Side-chain changes in a minibinder against a Chloroflexota response regulator

The site on this response regulator transcription factor from Chloroflexota mixes nonpolar side chains with acidic and basic ones. A binder must cover the nonpolar surface while leaving each charged group either a polar partner or access to water. The starting design is a 68-residue minibinder that meets the site with two helices. All structures and effects on binding described here are computational predictions, not measurements.

Target sequence: MAKILIVDDDVHVTTLLKRFLSSEGYEVTAINQSSKAIQTANSIQPDLIILDLMMPQPDGFKVCRMLREDPNYTKTPILIITALDDSNSRANVFGANDYLTKPFNLDELVARISALLDA

Starting binder sequence: MSEEEKKEIKELIKFLEQVIQWQKDALKRYKKLYDKGKLDKEALERSAKYFKILLEMYNEYMKELKAQ

Backbone model:
């Protein structure tokens, strides 16, 4: 059973995604405080991390960089989910594996997660 | 429940209404593709399952709001 960590300060997004991805058979941990991202990842050892960019500090760009500088998470898939819908923002996400723009449908989300976990 | 908790549930319901509409539109597109033979049955059934999960979530929170 794959373990997914969700980091997004929007409680509505984390509530939806936790319920939905749990129903798909994933073991889901969701946090709303980006400052807890690394310690939570260390605790649960996720197979995939879903990360929002626009959060109070540390923002998602910084969290993604911190994960990739940590030797434990150099290869862990990171899926960015963000309201930012321009190529410059996506190009600036160092080390992320894929992105999904809000709003998204659940079929698209599952397809991206499945592809990343299979890689 | 507190007034703050009621407000949060109302905001979640509004969010869910938006997501439900997005998934409804996706399901309609998938149904058309299935009818044209361009989508397998399992993909259509998965999309319908996702829509049902959203409706269940919505109804659960509506019950919580009305029970107060």
């Amino acid at each position: 059973m794959a373990k997914i960590l969700i980091v997004d300060d929007d409680v509505h997004v984390t509530t939806l995604l936790k319920r939905f991805l749990s129903s798909e058979g994933y073991e889901v941990t969701a946090i709303n405080q980006s400052s807890k991202a690394i310690q939570t990842a260390n605790s649960i050892q996720p197979d995939l991390i879903i990360l929002d960019l626009m959060m109070p500090q540390p923002d998602g760009f910084k969290v993604c960089r911190m994960l990739r500088e940590d030797p434990n998470y150099t290869k862990t898939p990171i899926l960015i989910i963000t309201a930012l819908d321009d190529s410059n923002s996506r190009a600036n996400v160092f080390g992320a594996n894929d992105y999904l723009t809000k709003p998204f449908n659940l079929d698209e989300l599952v397809a991206r997660i499945s592809a990343l976990l299979d890689a | 429940m507190s007034e703050e908790e009621k407000k949060e549930i109302k905001e979640l319901i509004k969010f869910l209404e938006q997501v439900i509409q997005w998934q409804k539109d996706a399901l309609k597109r998938y149904k058309k593709l299935y009818d044209k033979g361009k989508l397998d049955k399992e993909a259509l059934e998965r999309s319908a399952k996702y829509f049902k999960i959203l409706l269940e979530m919505y109804n659960e929170y509506m019950k919580e709001l009305k029970a107060q």

At the outset, the binder's first helix lies against target His12, Val13 and Leu16 and extends to the stretch from target Pro103 to Asp107. Its second helix contacts, among others, target Arg19, Phe20, Glu24 and Leu106. Each variant is made from the working design, the best one so far, and compared with it.

(1) Leucine 12 to isoleucine, together with lysine 49 to glutamine, is predicted to be unfavorable for binding. In the starting design, binder Leu12 on the first helix rests against target His12, and binder Lys49 on the second forms a salt bridge with target Glu24. The variant cannot be placed reliably on the target, so its contacts are unknown and neither mutation can be singled out. The starting design stays.

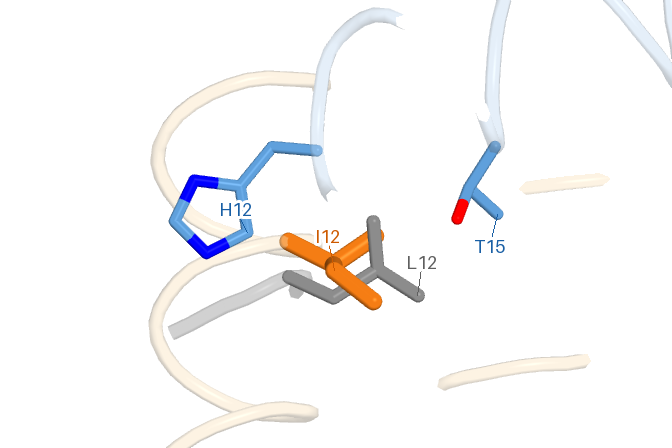
Leucine 12 to isoleucine beside target His12 and Thr15, with the old side chain in gray, the new one in orange and target residues in blue. Only one of the repeated predictions is pictured each time, with dashes for its possible hydrogen bonds; the text follows the consensus of the predictions, so the two can differ.

(2) With leucine 12 to methionine, the binder is predicted to hold the target more firmly. Binder Met12 keeps the contact with target His12 and adds one with target Thr15. Methionine is longer than leucine and unbranched, which probably lets it reach further along the target helix. This variant becomes the working design.

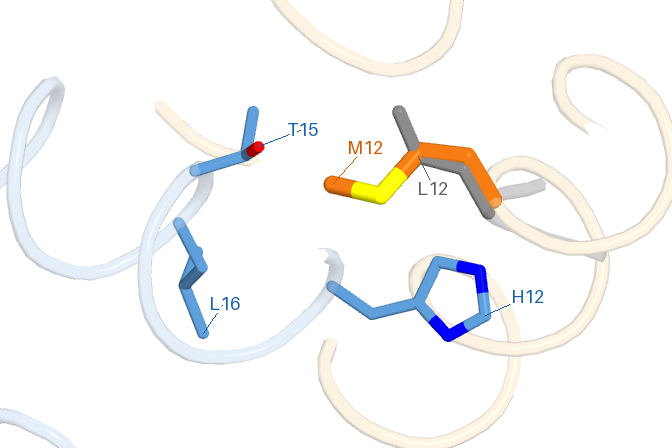
Leucine 12 to methionine, with target His12, Thr15 and Leu16.

(3) A binder carrying tyrosine 61 to asparagine is expected to underperform the working design. Binder Tyr61, on the second helix, only grazes target Thr15, and the asparagine makes no lasting contact. So small a loss does not readily explain the result, although asparagine's poor helix-forming tendency may contribute. Tyrosine is retained.

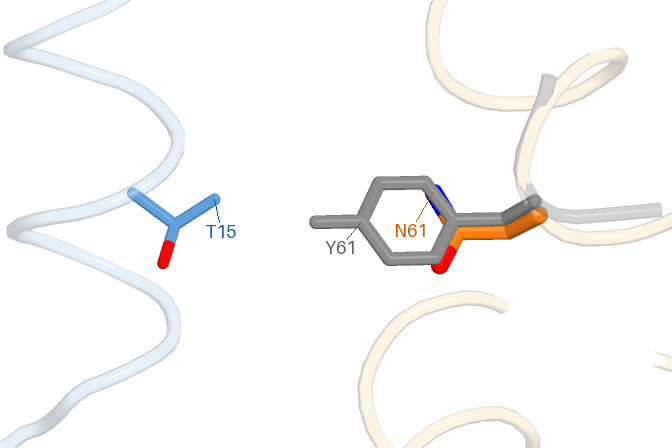
Tyrosine 61 to asparagine, with target Thr15.

(4) Phenylalanine 15 to methionine, together with glutamate 56 to arginine, is computed to be strongly unfavorable for binding. Binder Phe15 lies against target His12, Val13 and Leu16, while binder Glu56 pairs with target Arg19. No dependable bound arrangement emerges for the variant. Removing a ring from a nonpolar patch and placing a positive charge near an arginine are both plausible costs, but they cannot be separated here. Both mutations are dropped.

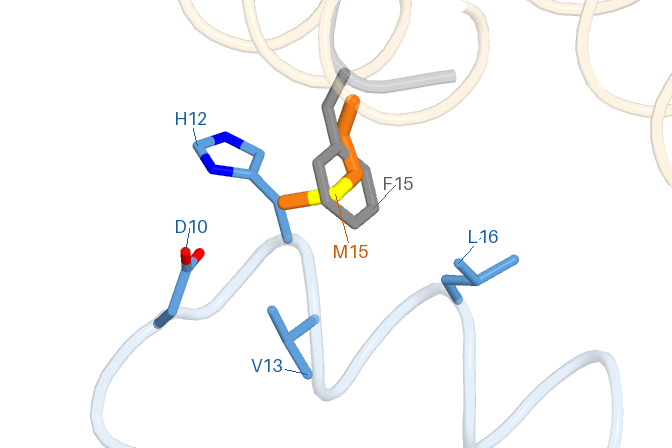
Phenylalanine 15 to methionine, with target Asp10, His12, Val13 and Leu16.

(5) With glutamate 8 to aspartate, the modelled binder holds the target about as firmly as before. Either side chain, early in the first helix, only brushes target His12, so shortening it while keeping its charge appears to matter little. The working design is unchanged.

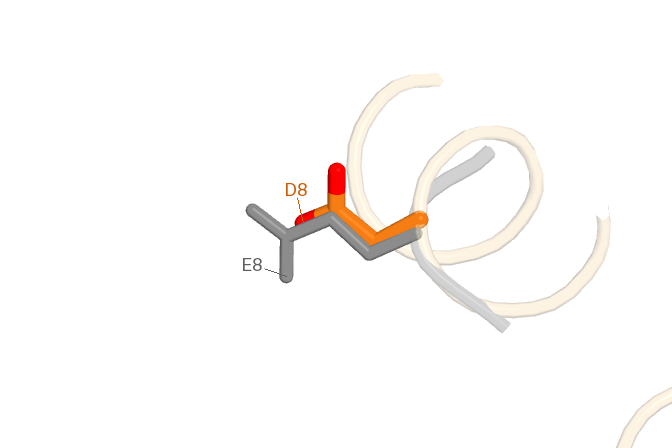
Glutamate 8 to aspartate, with no target residue near enough to be drawn.

(6) When alanine 26 to lysine is included, predicted binding falls far below that of the working design. Binder Ala26, on the first helix, sits against target Asn105. The lysine forms a hydrogen bond to that residue and lies against target Asp107, making a salt bridge with it. However, binder Gln23 and Ser47 lose their hydrogen bonds to this aspartate, and binder Tyr30 no longer rests on it. The long side chain seems to displace a network worth more than the new contacts, and alanine is kept.

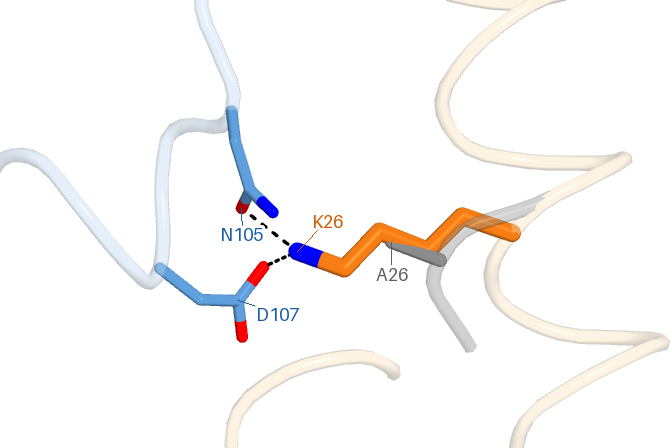
Alanine 26 to lysine, with target Asn105 and Asp107.

(7) Methionine 12 to isoleucine, together with tyrosine 50 to aspartate, has a strongly unfavorable predicted effect on binding. In the working design, binder Met12 touches target His12 and Thr15, and binder Tyr50 on the second helix spans target Phe20, Glu24, Leu106, Asp107 and Val110. The variant's position on the target is too uncertain to assign contacts. A short acid near two target acids would plausibly lose packing and add repulsion, but the isoleucine may share the blame. Neither mutation is carried forward.

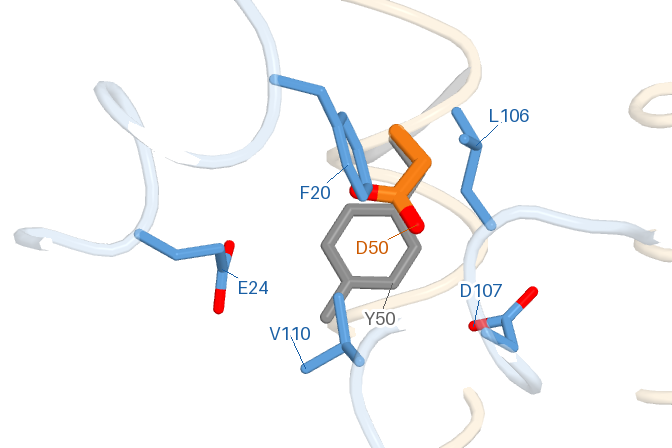
Tyrosine 50 to aspartate, with the variant superimposed on the earlier design's pose beside target Phe20, Glu24, Leu106, Asp107 and Val110.

(8) With lysine 49 to asparagine, the binder is expected to grip the target about equally well. Binder Asn49 has no persistent target contact, so the salt bridge to target Glu24 disappears, as does the one between binder Glu56 and target Arg19. These pairs apparently contribute little, as is common for salt bridges exposed to water. The working design keeps lysine.

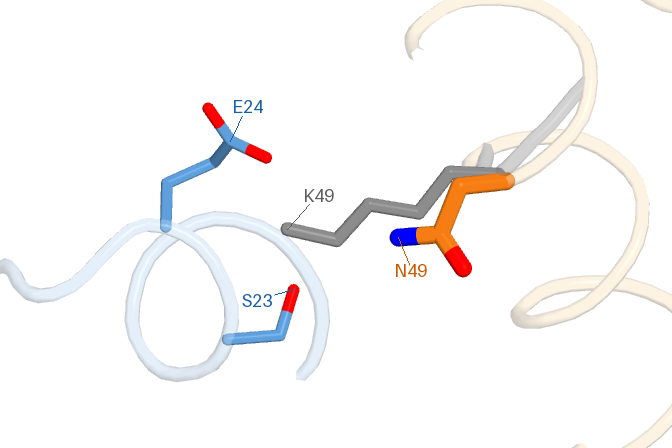
Lysine 49 to asparagine, with target Ser23 and Glu24.

(9) A binder carrying tyrosine 50 to arginine is predicted to outbind the working design. Like the tyrosine, binder Arg50 lies against target Phe20, Asp107 and Val110, and it also forms salt bridges with target Glu24 and Asp107. It gives up packing against target Leu106, which binder Gln23 picks up, and the salt bridges from binder Lys49 and Glu56 are lost. Arginine probably suits this spot because its hydrocarbon stem preserves packing while its charged tip serves both acids. This variant becomes the working design.

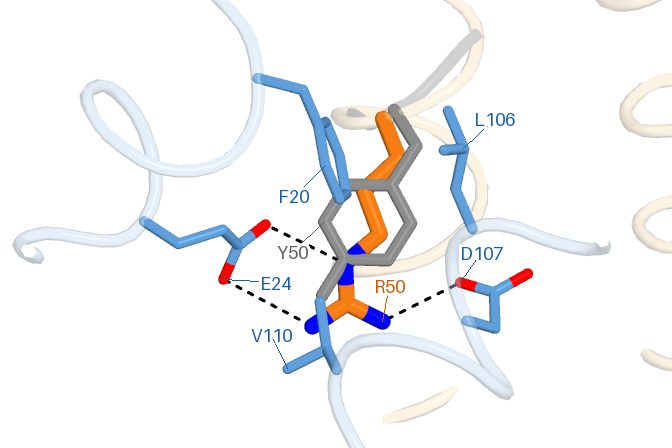
Tyrosine 50 to arginine, with target Phe20, Glu24, Leu106, Asp107 and Val110.

(10) Glutamate 11 to arginine is computed to be neutral for binding. This first-helix position only skims target His12 with either charge. Binder Glu8 gains a hydrogen bond to the same histidine, without evident benefit, and the mutation is not kept.

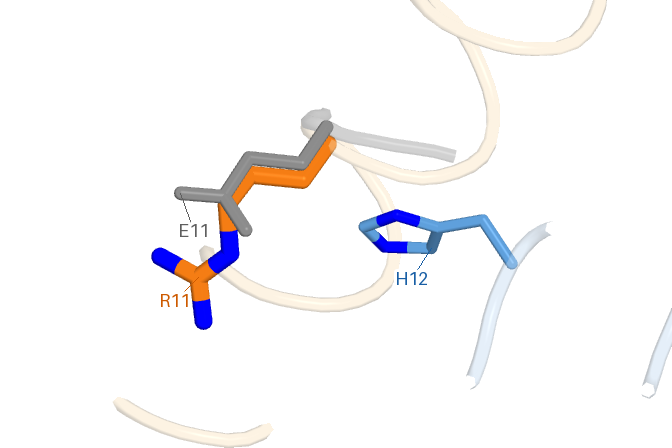
Glutamate 11 to arginine, with target His12.

(11) With arginine 46 to isoleucine and isoleucine 53 to phenylalanine, both on the second helix, the modelled binder holds the target more firmly. Binder position 46 remains in marginal contact with target Asp107. Where binder Ile53 scarcely reaches target Phe20 and Ser23, the new ring lies against both and against target Arg19. Binder Met12 also gains contact with target Leu16, and binder Arg50 with target Leu106. The contacts point to fuller coverage by the ring, but neither mutation is tested alone. Both enter the working design.

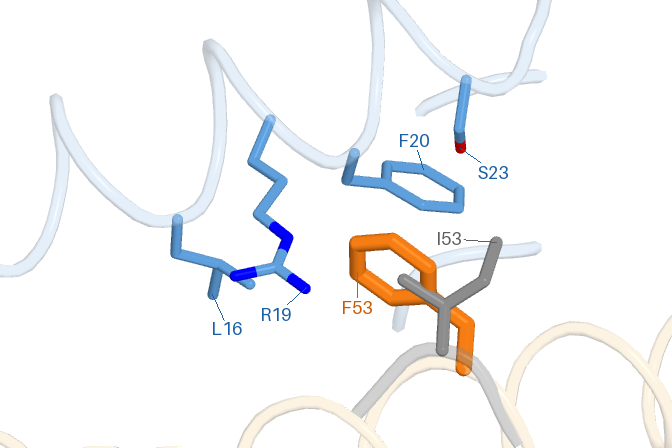
Isoleucine 53 to phenylalanine, with target Leu16, Arg19, Phe20 and Ser23.

(12) When glutamate 11 to arginine is introduced into this newer background, predicted binding tracks the working design closely. Binder Arg11 now rests against target His12, which the glutamate only grazes, and binder Glu8 gains packing and a hydrogen bond there. Binder Met12 meanwhile loses its contact with target Leu16, so gains and losses may cancel. Glutamate stays.

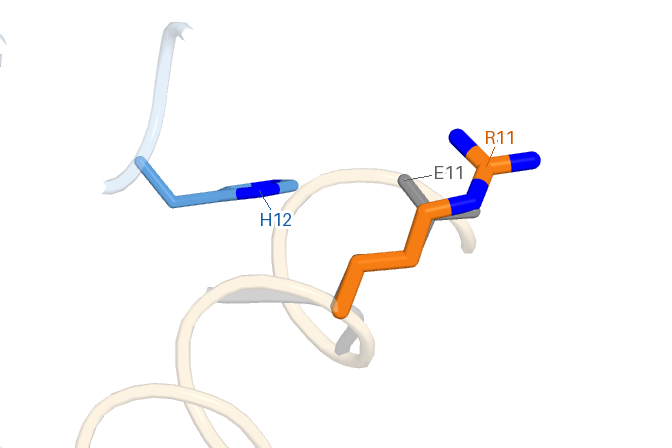
Glutamate 11 to arginine, shown beside target His12.

(13) Leucine 39 to valine, together with lysine 66 to arginine, has a neutral predicted effect on binding. Binder position 39 lies in the loop and position 66 near the end of the second helix. Neither engages the target consistently before or after these conservative changes, and neither mutation is adopted.

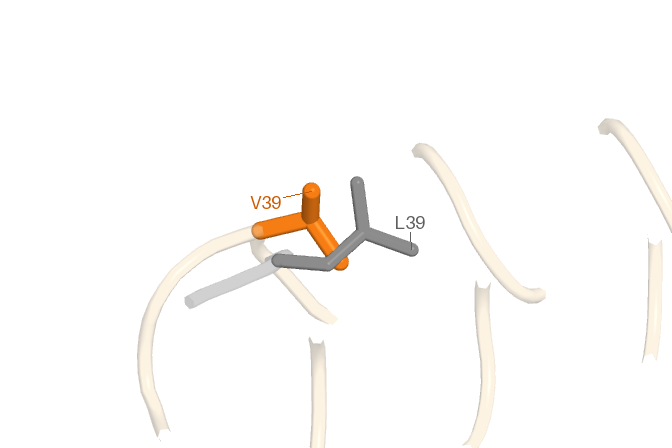
Leucine 39 to valine, with no target residue close enough to show.

(14) With glutamine 18 to aspartate, the binder is predicted to hold the target about as firmly. Neither side chain at this first-helix position makes a stable target contact. The contact between binder Met12 and target Leu16 is lost at no clear cost, suggesting that it is a minor one. Glutamine is retained.

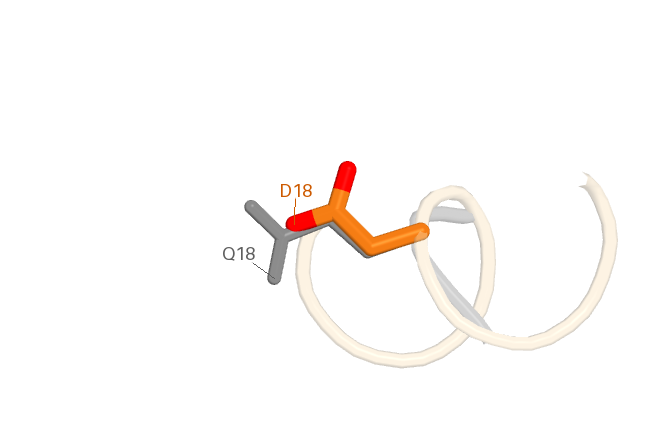
Glutamine 18 to aspartate, with no target residue within drawing range.

(15) A binder carrying methionine 62 to arginine is expected to roughly match the working design. This second-helix position has no sustained contact with the target in either form, which probably explains why a new charge is tolerated. The mutation is not carried forward.

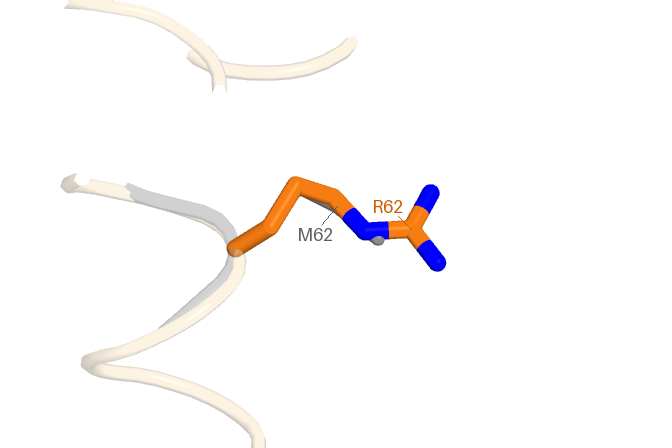
Methionine 62 to arginine, with no target residue near enough to appear.

(16) Isoleucine 46 to asparagine is predicted to be neutral for binding. Both side chains make only glancing contact with target Asp107. Tolerance of a polar residue here supports, without proving, the inference that binder Phe53 accounts for the gain in variant 11. Isoleucine stays.

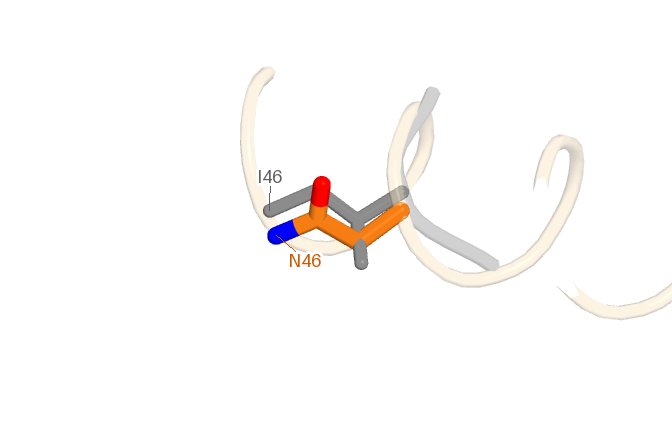
Isoleucine 46 to asparagine, with no target residue close enough to be drawn.

The best design overall is variant 11, which combines leucine 12 to methionine, arginine 46 to isoleucine, tyrosine 50 to arginine and isoleucine 53 to phenylalanine. Its predicted binding is far better than that of the starting design, and its interface is modelled with confidence.

Final binder sequence: MSEEEKKEIKEMIKFLEQVIQWQKDALKRYKKLYDKGKLDKEALEISAKRFKFLLEMYNEYMKELKAQ

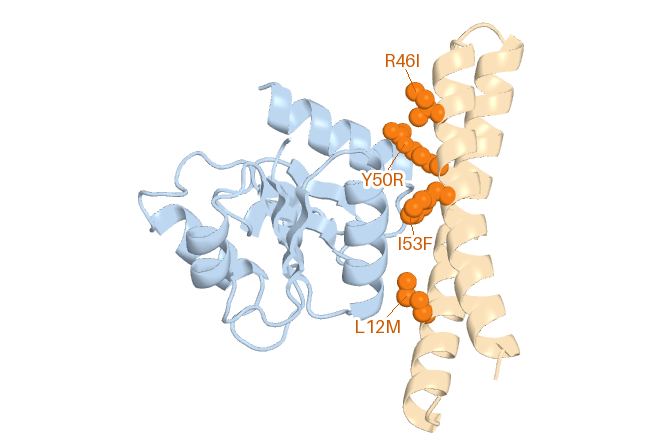
The whole final complex, with the target in pale blue, the binder in pale orange and side chains that differ from the start as orange spheres.

Against this target, the predictions favor broad nonpolar coverage of the helix running from target His12 to Ser23. A flexible methionine at binder position 12 and aromatic rings at 15 and 53 supply it, supported by binder Val19 and Met57, although the evidence for each ring comes from paired mutations. Binder Trp22 covers target Pro103, binder Leu54 covers target Leu106, and binder Glu60 pairs with target Arg19, all untested by mutation.

The predictions also favor a long, positively charged side chain at binder position 50 that reaches both target Glu24 and Asp107, and a small residue at binder position 26 that leaves binder Gln23, Tyr30 and Ser47 in contact with that aspartate. They argue against lysine at binder position 26 and asparagine at 61. With less certainty about the individual cause, they also disfavor aspartate at 50, isoleucine at 12, and methionine at 15 combined with arginine at 56. The substitutions tried at binder positions 8, 11, 18, 39, 62 and 66 offer no predicted gain.